# Design review: an antibody Fv against a Haloarcula transcriptional regulator

The target was a transcriptional regulator from Haloarcula, possibly a single domain of the full protein, and the binder was an antibody Fv.

Target sequence: MSGVDVWQRVLRSLEHPVRRRLLVALLDHNPQSEVVAIPDDVREGRVDPETLQVELEHVHLPLLRSHGYIAWDEGRGQVTTGPSFEEIRPVLELFEGHRDDIPDGWR

Starting heavy and light chains: VH: QVQLQQSGAELMKPGASVKISCKATGYTLTDHDMAWVKQRPGHGLEWIGEIILKYNYINYNEKFKGKATFTADTSSNTAYMQLSSLTSEDSAVYYCARIQGGEIAMDYWGQGTTLTVSS VL: DIQMTQTTSSLSASLGDRVTISCRASQDIAELLNWYQQKPDGTVKLLIYYTDELESGVPSRFSGSGSGTDYSLTISNLEQEDIATYFCQQFYGMIFTFGGGTKLEIK

Predicted complex (target, then binder):
């Protein structure tokens, strides 16, 4: 995370709806043993599972791991909070608590 | 110790097909994704694509769709890449590489397989 | 596609020198960048992943840095065994792309 502004890390992470869904799913149980199972727990609508899995592995999980927000167990298809998740948690909680005040599609 | 052993050099004619093998030792093939990379002088390294072995999902570089086909045989712990309709542009060294889970880095590479396509 | 440019294709340096190899991305790649070493016999090894994380077994004289579009690999105290071609590789997009390589020679 060195060399990159906190807001840049947060905004990059929240830019995509799949990343927002993943991070919100993790919100309830930091640093608990509860896990998010991919792709199913972040899937929305009729998205093709193969396409979603490729996008998760190539785009979303690497970016979130790079910022320390997640840890990824590829073998089990599971994602947990990372060592820096507490950096983004207050922002996630703010948006979750004020959903009536922000545009639709937050998650 | 993790090792990727590729099949030997190939001399092929235009229009033919070739299948390059990549045998993994030191780990179970399905625990990691496998990438394939092409290297030609003057064209550097090109990523051909990957196979997500746990699910048998494939992500091809668009440039190589229809050219390359990835398969694997879990019983022999071996990944394969088939190249079809060979032309002189396919002459290159081809590598398989294991993708380190979660890190998206090619942490172990095969020794390379030289393919020469000549008339 | 995200283009990776290593403008220096060949570099000569003396034993013990500090050498810096540059890599530029055609767009912001969020520090999702790896470095590889290819020895003259064709052997390829991962050196650095996620811009600055050193792979196990790689000597500490190797280091990486950068953000956004600009990245570098630094070799301090150059040794004979460091004769190789060095490639950067981005993993931000759906396909991986490599720089053209920088061949390092001892003068």
């Amino acid at each position: 995370m060195s060399g990159v502004d906190v807001w840049q890390r947060v905004l990059r992470s929240l830019e995509h709806p799949v990343r927002r869904r993943l991070l919100v799913a993790l919100l309830d149980h930091n640093p608990q043993s509860e896990v998010v199972a991919i792709p199913d727990d972040v899937r929305e609508g009729r998205v093709d599972p193969e396409t979603l899995q490729v996008e998760l592995e190539h785009v979303h999980l690497p970016l979130l791991r790079s910022h320390g927000y997640i840890a990824w167990d590829e073998g089990r298809g599971q994602v947990t909070t990372g060592p820096s998740f507490e950096e983004i948690r207050p922002v996630l909680e703010l948006f979750e608590g004020h959903r009536d005040d922000i545009p639709d599609g937050w998650r | 110790q993790v090792q990727l052993q590729q099949s030997g050099a190939e001399l092929m004619k235009p229009g033919a097909s070739v299948k390059i093998s990549c045998k993994a030792t030191g780990y179970t093939l399905t625990d990691h994704d496998m990438a394939w990379v092409k290297q030609r002088p003057g064209h550097g390294l090109e990523w051909i694509g990957e196979i997500i072995l746990k699910y048998n999902y494939i992500n091809y570089n668009e440039k190589f769709k229809g050219k390359a086909t990835f398969t694997a045989d879990t019983s022999s712990n071996t990944a394969y890449m088939q190249l079809s309709s060979l032309t002189s542009e396919d002459s290159a060294v081809y590598y398989c590489a294991r993708i380190q889970g979660g890190e998206i880095a090619m942490d172990y590479w095969g020794q390379g397989t030289t393919l020469t396509v000549s008339s | 596609d995200i283009q990776m440019t290593q403008t220096t294709s060949s570099l000569s340096a003396s034993l013990g020198d500090r050498v810096t190899i540059s890599c530029r991305a055609s767009q912001d790649i969020a520090e999702l960048l790896n470095w590889y070493q290819q020895k003259p016999d064709g052997t390829v090894k991962l050196l650095i992943y996620y811009t600055d994380e050193l792979e196990s077994g790689v000597p500490s004289r190797f280091s990486g840095s950068g953000s956004g579009t600009d990245y570098s690999l630094t070799i301090s105290n150059l040794e004979q065994e460091d004769i190789a071609t060095y490639f950067c590789q981005q993993f931000y997009g759906m396909i991986f792309t490599f720089g053209g390589g920088t061949k390092l020679e001892i003068k």

The site centred on the target's largely helical stretch from Glu50 to His67, flanked by helical Gln8 and Arg12 and by a strand at Trp72 and Asp73 leading into Glu74. Numbering is sequential along each chain rather than following an antibody scheme. Residues marked heavy or light belong to the binder, and all others to the target.

Every structure and binding effect described here was computed, and none was measured. Each mutant was built on and compared with the baseline, the best design up to that point.

## 1. Heavy p.Tyr55Gln

Heavy p.Tyr55Gln made predicted binding much weaker, and the starting design remained the baseline. The CDR-H2 tyrosine had packed against Gln53, whereas the mutant could not be placed reliably on the target. Glutamine keeps a polar tip but lacks the broad aromatic face, which may have been what this surface needed.

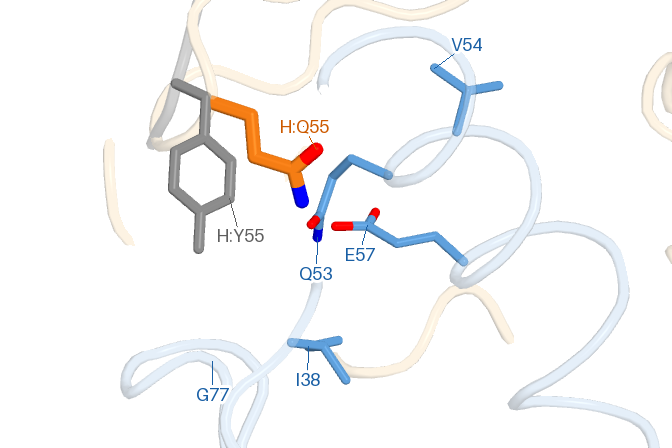
Heavy p.Tyr55Gln laid onto the baseline pose near Gln53, Val54 and Glu57, with the old side chain gray, the new one orange and target residues blue. These views use one predicted model apiece and draw its polar contacts as dashes; the text goes by what most predictions agree on, which may be fewer bonds.

## 2. Heavy p.Gly102Ser and light p.Gly93Asn

With heavy p.Gly102Ser and light p.Gly93Asn, the modelled interaction got stronger, and both were carried forward. In CDR-H3, glycine had only grazed Arg65, Trp72 and Glu74. Heavy Ser102 made backbone hydrogen bonds to Arg65 and Glu74, and also packed and bonded with Glu74 through its side chain. Light position 93, in CDR-L3, merely traded a faint touch on His58 for one on Val59.

Elsewhere, heavy Asp33 escaped the like charges of Glu57 and Glu74 and hydrogen-bonded to His58, which heavy Trp47 left. Heavy Tyr55 gained hydrogen bonds to Gln53 and Glu57. The serine had the more visible role, but neither mutation was tested alone.

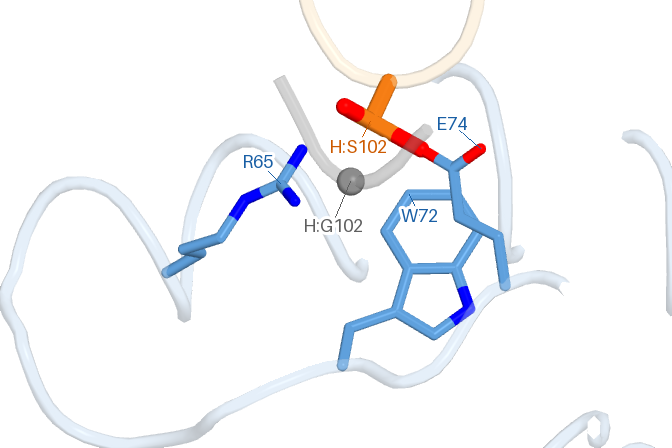
Heavy p.Gly102Ser with target Arg65, Trp72 and Glu74.

## 3. Light p.Phe91Tyr

Predicted binding was far weaker with light p.Phe91Tyr, which was discarded. Both rings sat at the margin of His58 and Pro62, while light Tyr50 exchanged its packing on Pro62 for a hydrogen bond to the Ser66 backbone. The added hydroxyl may have disturbed the fit around the proline, though such small changes hardly explained so large a loss.

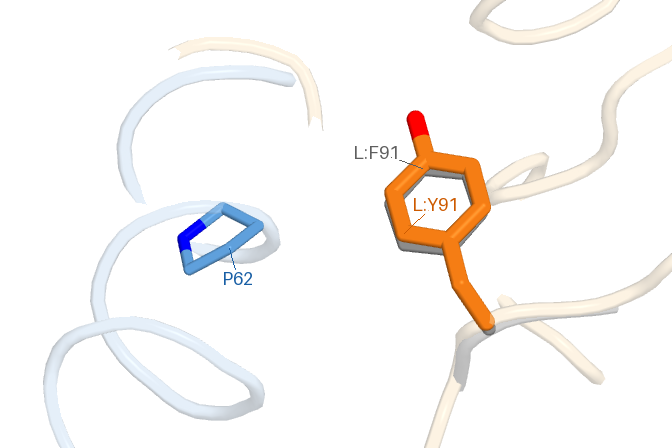
Light p.Phe91Tyr beside target Pro62.

## 4. Heavy p.Glu103Tyr

Heavy p.Glu103Tyr left predicted binding about the same and was not kept. This CDR-H3 glutamate had formed a salt bridge with Arg65 in the starting design, but scarcely reached it in the baseline. Tyrosine found no lasting partner, so there was apparently little to lose or gain. Light Phe91 settled onto Pro62, while heavy Ser102 stopped packing on Glu74.

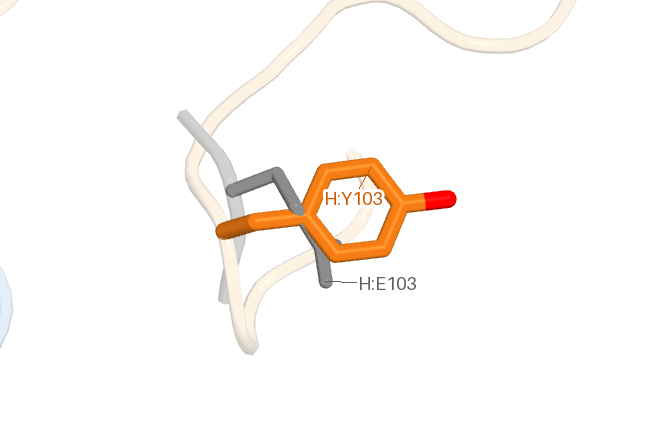
Heavy p.Glu103Tyr, with no target residue near enough to be drawn.

## 5. Heavy p.Glu50Asp and light p.Leu32Arg

Combining heavy p.Glu50Asp with light p.Leu32Arg made the modelled interaction much weaker, so the baseline stood. Heavy Glu50 in CDR-H2 had hydrogen-bonded to His58, and light Leu32 in CDR-L1 had packed on Leu63. No dependable pose emerged for the mutant. The shorter acid might have fallen short of the histidine, or arginine might have put a charge against a nonpolar patch, but the effects could not be separated.

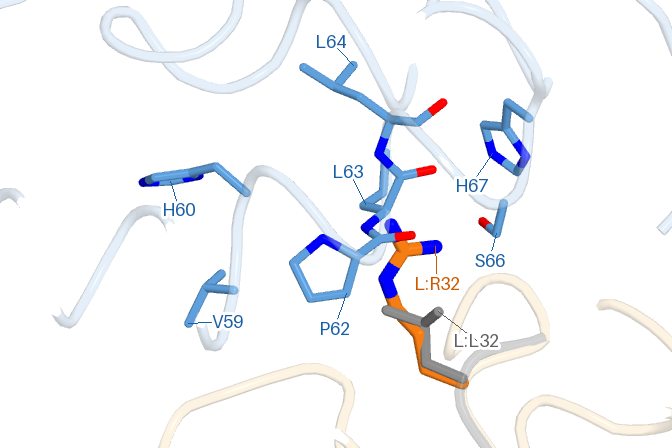
Light p.Leu32Arg laid onto the baseline pose near target Val59, Pro62 and Leu63.

## 6. Heavy p.Ser102Lys

The modelled interaction was essentially unchanged by heavy p.Ser102Lys, and serine stayed. Lysine retained the backbone hydrogen bond to Arg65 and lay against Arg65, Trp72 and Glu74, while heavy Glu103 regained its salt bridge with Arg65. However, serine's hydrogen bonds to Glu74 disappeared, and the new positive charge formed no salt bridge there. Broader packing seemed to offset the lost polar contacts.

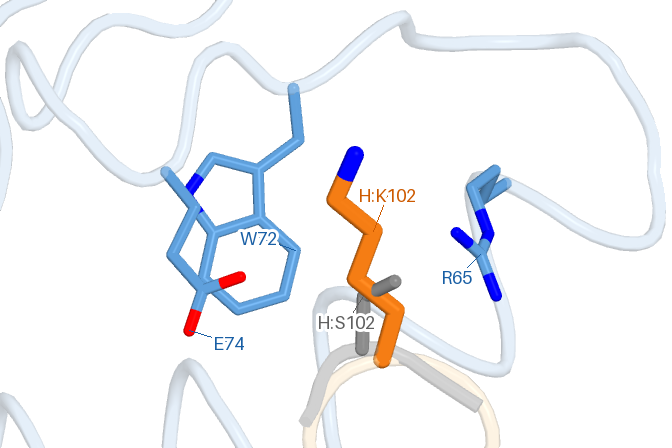
Heavy p.Ser102Lys among target Arg65, Trp72 and Glu74.

## 7. Heavy p.Lys54Ile

Heavy p.Lys54Ile sharply weakened predicted binding and was dropped. The mutant had no trustworthy pose, yet the CDR-H2 lysine had held no steady target contact in the baseline, so lost contacts offered no explanation. Its charge may have complemented the acidic surface around Glu57, or branched isoleucine may have altered the loop.

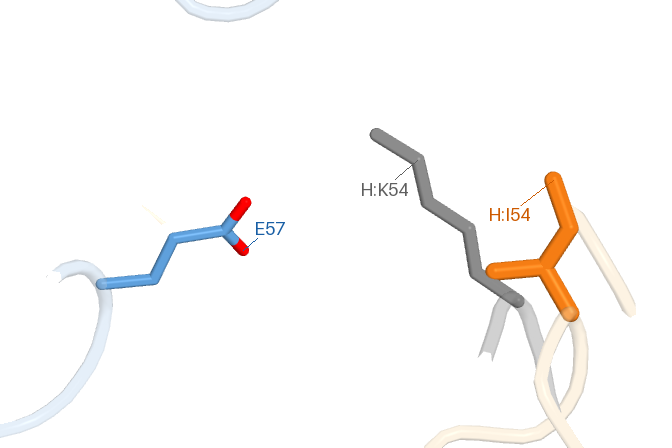
Heavy p.Lys54Ile laid onto the baseline pose near target Glu57.

## 8. Light p.Glu31Lys

After light p.Glu31Lys, predicted binding was much weaker, and glutamate was retained. This CDR-L1 residue had packed on Met1 and formed a salt bridge with Arg12, while the mutant gave no convincing complex. Reversing the charge probably turned attraction to Arg12 into repulsion.

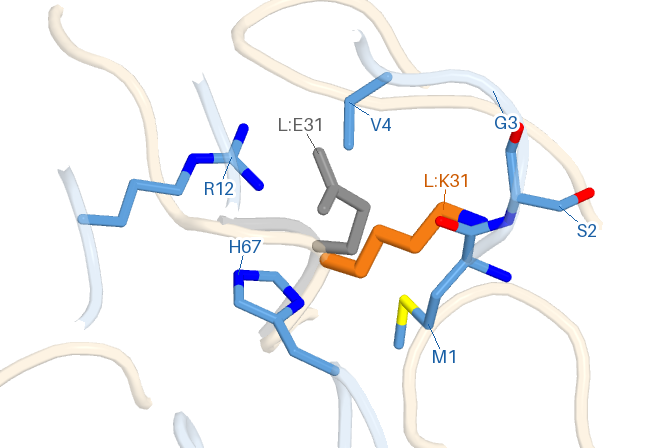
Light p.Glu31Lys laid onto the baseline pose near target Met1, Val4, Arg12 and His67.

## 9. Heavy p.Tyr57Ser and light p.Tyr50Asn

The pairing of heavy p.Tyr57Ser and light p.Tyr50Asn greatly weakened the modelled interaction, and neither was kept. Heavy Tyr57 in CDR-H2 had covered Thr51 and Val54, and light Tyr50 in CDR-L2 had covered Pro62 and Ser66. With small polar residues at both positions, the pose became uncertain. Lost aromatic packing was a plausible cause, although either mutation could have been responsible.

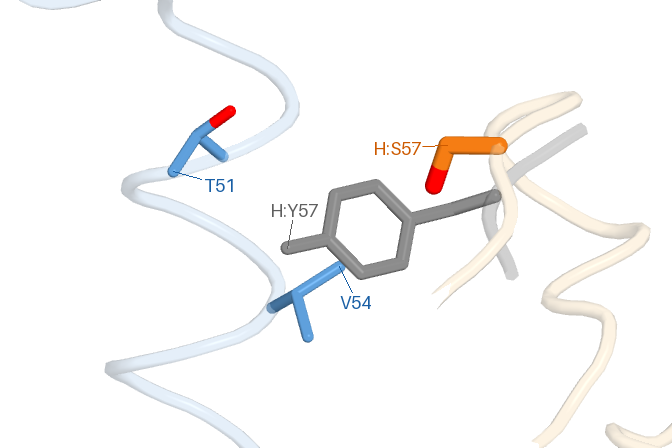
Heavy p.Tyr57Ser with target Thr51 and Val54.

## 10. Light p.Tyr92Thr

Light p.Tyr92Thr gave stronger predicted binding and entered the baseline. The CDR-L3 tyrosine had hydrogen-bonded to Glu15 and packed on Leu63, whereas threonine made no consistent target contact, so the benefit appeared indirect.

Heavy Lys54 gained a salt bridge with Glu57, light Ala30 a backbone hydrogen bond to Ser66, and light Tyr50 packing on Arg65. In exchange, hydrogen bonds were lost from heavy Glu50 to His58 and from heavy Tyr55 to Gln53, and heavy Ile52 left Val54. Removing the bulky ring may have let the Fv settle differently.

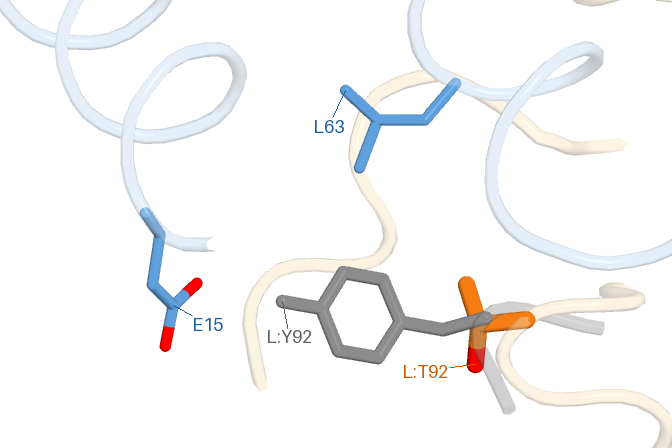
Light p.Tyr92Thr with target Glu15 and Leu63.

## 11. Light p.Asp28Trp and light p.Leu32Ala

Predicted binding became far weaker with light p.Asp28Trp and light p.Leu32Ala, leaving the baseline unchanged. Within CDR-L1, light Asp28 had hydrogen-bonded to Gln8 and formed a salt bridge with Arg12, and light Leu32 had rested on Pro62. The mutant yielded no reliable pose. Tryptophan cannot replace the acid's charge and alanine offers little packing surface, so either could have contributed.

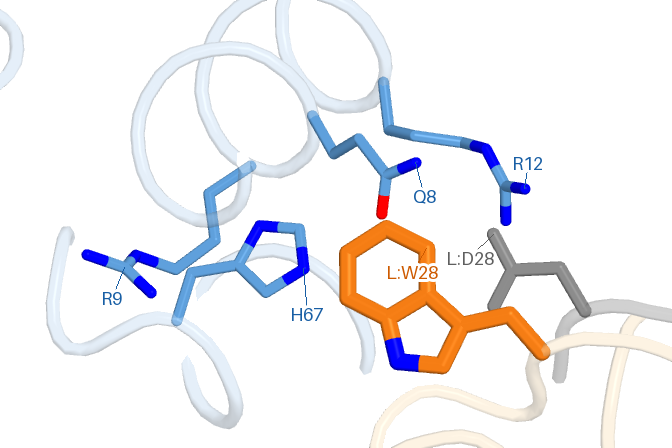
Light p.Asp28Trp near target Gln8, Arg9, Arg12 and His67.

## 12. Heavy p.Gly101Ile, heavy p.Ser102Gln and light p.Ala30Asp

Together, heavy p.Gly101Ile, heavy p.Ser102Gln and light p.Ala30Asp made the modelled interaction stronger, and all were adopted. Heavy Ile101 packed against His58, Trp72 and Glu74, where glycine had only brushed Glu74. Heavy Gln102 kept serine's packing on Trp72, added packing on Glu74, and replaced the backbone hydrogen bond to Glu74 with a bond to the Trp72 backbone.

Light Asp30 preserved alanine's contacts with Arg12 and Ser66. It added a salt bridge with Arg12, a hydrogen bond to His67, and packing on Leu63 and His67. Heavy Ile104 also reached His58, and light Asp28 packed on Arg12. Filling space beside Trp72 and matching the charge of Arg12 both made chemical sense, but no single mutation could be credited.

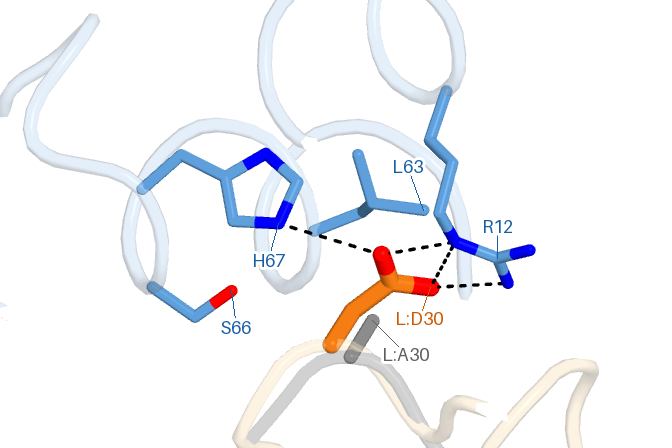
Light p.Ala30Asp with target Arg12, Leu63, Ser66 and His67.

## 13. Heavy p.Asp33Glu and light p.Asp30Ser

Heavy p.Asp33Glu with light p.Asp30Ser produced much weaker predicted binding, and both aspartates stayed. In CDR-H1, heavy Glu33 kept the hydrogen bond to His58 and packed on it, but brought its charge close to Glu57. The heavy Lys54 salt bridge with Glu57 vanished, as did heavy Ile52's packing on His58.

Light Ser30 still touched Leu63 and bonded to Ser66, but lost His67 and held Arg12 by a hydrogen bond in place of a salt bridge. Charge matching thus seemed to suffer at both ends of the site.

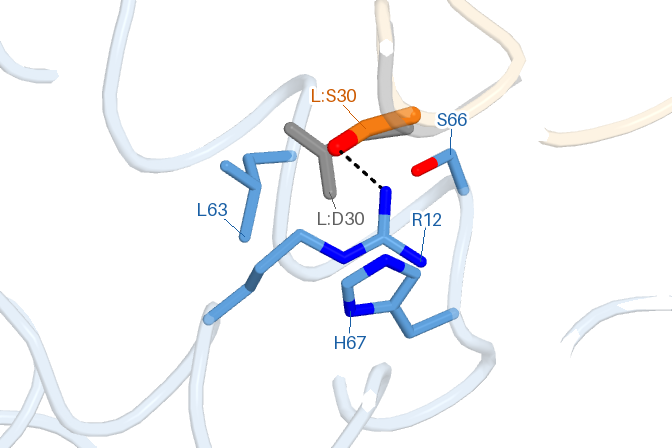
Light p.Asp30Ser with target Arg12, Leu63, Ser66 and His67.

## 14. Light p.Glu31Gly

The modelled interaction got stronger with light p.Glu31Gly, which became the baseline. By this stage the glutamate no longer paired with Arg12 and only skimmed Ser66 and His67. Glycine just grazed Ser66, and light Leu32 lost its packing on Leu63, so the contacts did not explain the gain.

With light Asp28 and Asp30 already engaging Arg12, another acid may have been surplus, or glycine may have relaxed the loop. Removing this charge was a different matter from reversing it in mutant 8.

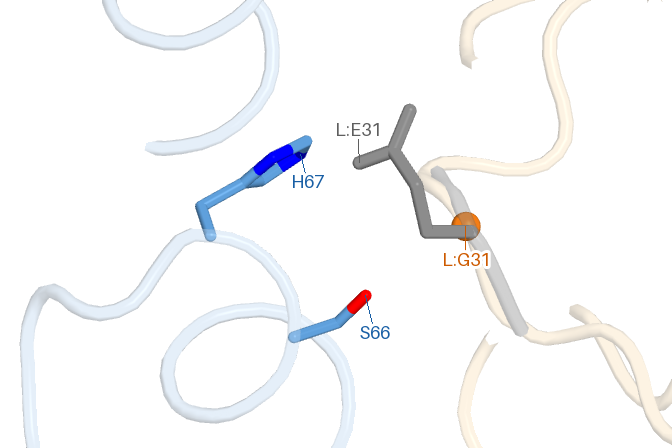
Light p.Glu31Gly near target Ser66 and His67.

## 15. Light p.Asp30Glu, light p.Gly31Leu and light p.Tyr49Trp

The combination of light p.Asp30Glu, light p.Gly31Leu and light p.Tyr49Trp left predicted binding far weaker and was set aside. Light Glu30 kept aspartate's polar contacts but no longer packed on His67. Light Leu31 and the framework residue light Trp49 packed on Ser66 and Arg65 respectively, which their predecessors had hardly touched.

Meanwhile, light Tyr50 left Ser66, light Asp28 lost its backbone hydrogen bond to Arg12, and heavy Lys54 lost its salt bridge with Glu57. The added bulk may have displaced better contacts, though no one mutation was isolated.

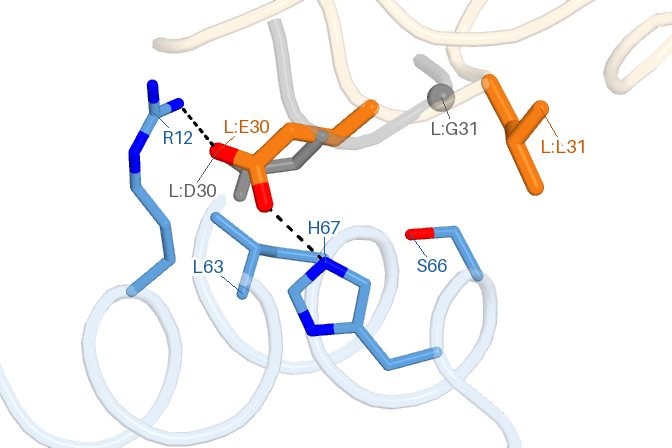
Light p.Asp30Glu and light p.Gly31Leu with target Arg12, Leu63, Ser66 and His67.

## 16. Light p.Tyr49Phe

Light p.Tyr49Phe made no appreciable difference to predicted binding, and tyrosine was retained. Either ring sat just at the edge of Arg65, suggesting that the hydroxyl contributed little.

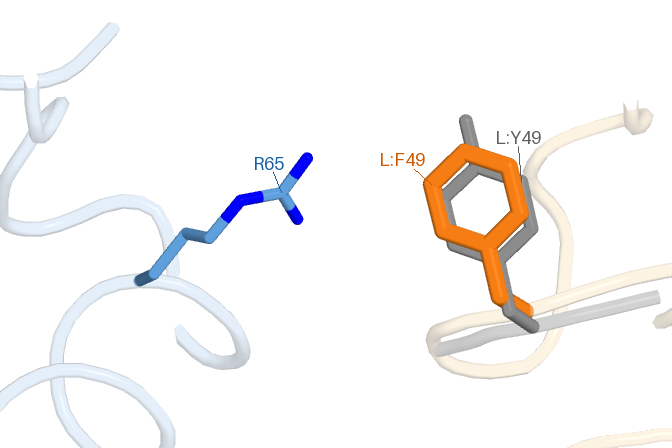
Light p.Tyr49Phe near target Arg65.

## The best design

Mutant 14 was the best overall, with a confidently modelled interface and much stronger predicted binding than the start. It carried heavy p.Gly101Ile and p.Gly102Gln, with light p.Ala30Asp, p.Glu31Gly, p.Tyr92Thr and p.Gly93Asn.

Final heavy and light chains: VH: QVQLQQSGAELMKPGASVKISCKATGYTLTDHDMAWVKQRPGHGLEWIGEIILKYNYINYNEKFKGKATFTADTSSNTAYMQLSSLTSEDSAVYYCARIQIQEIAMDYWGQGTTLTVSS VL: DIQMTQTTSSLSASLGDRVTISCRASQDIDGLLNWYQQKPDGTVKLLIYYTDELESGVPSRFSGSGSGTDYSLTISNLEQEDIATYFCQQFTNMIFTFGGGTKLEIK

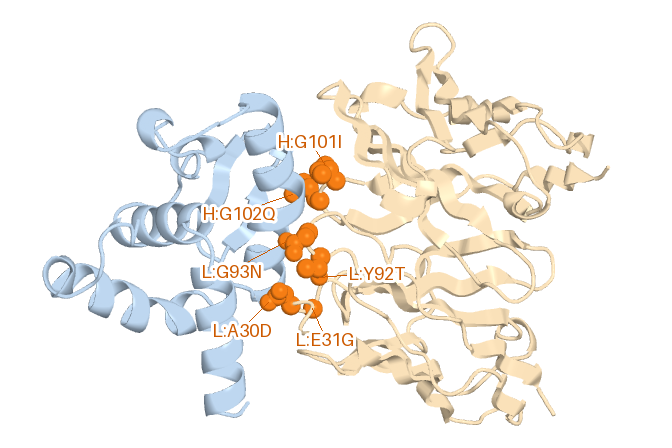
The whole final complex, with the target pale blue, the binder pale orange and side chains that differ from the start as orange spheres.

## What the target wants from a binder

The predictions favored charges matched to each end of the site. Short acids at light 28 and 30 held Arg12 and reached Gln8 and His67, while light Glu53 paired with Arg65. At the acidic end, heavy Lys54 bridged Glu57 and Glu74, and heavy Asp33 hydrogen-bonded to His58.

Between these ends, the models favored aromatic and aliphatic packing. Heavy Tyr55 and Tyr57 covered Val54, light Tyr50 and Leu32 covered Pro62, and heavy Ile52, Ile101 and Ile104 joined light Met94 around His58. Heavy 102 accepted polar residues of different lengths beside Trp72 and Glu74. Light 31 and 92 did best with smaller residues, even at the cost of direct contacts.

Single mutations argued against lysine at light 31, tyrosine at light 91, isoleucine at heavy 54 and glutamine at heavy 55. Combined mutants suggested, less firmly, avoiding longer acids at heavy 33, loss of the light-chain acids facing Arg12, replacement of light Leu32, smaller residues at heavy 57 and light 50, and extra bulk beside Arg65 and Ser66.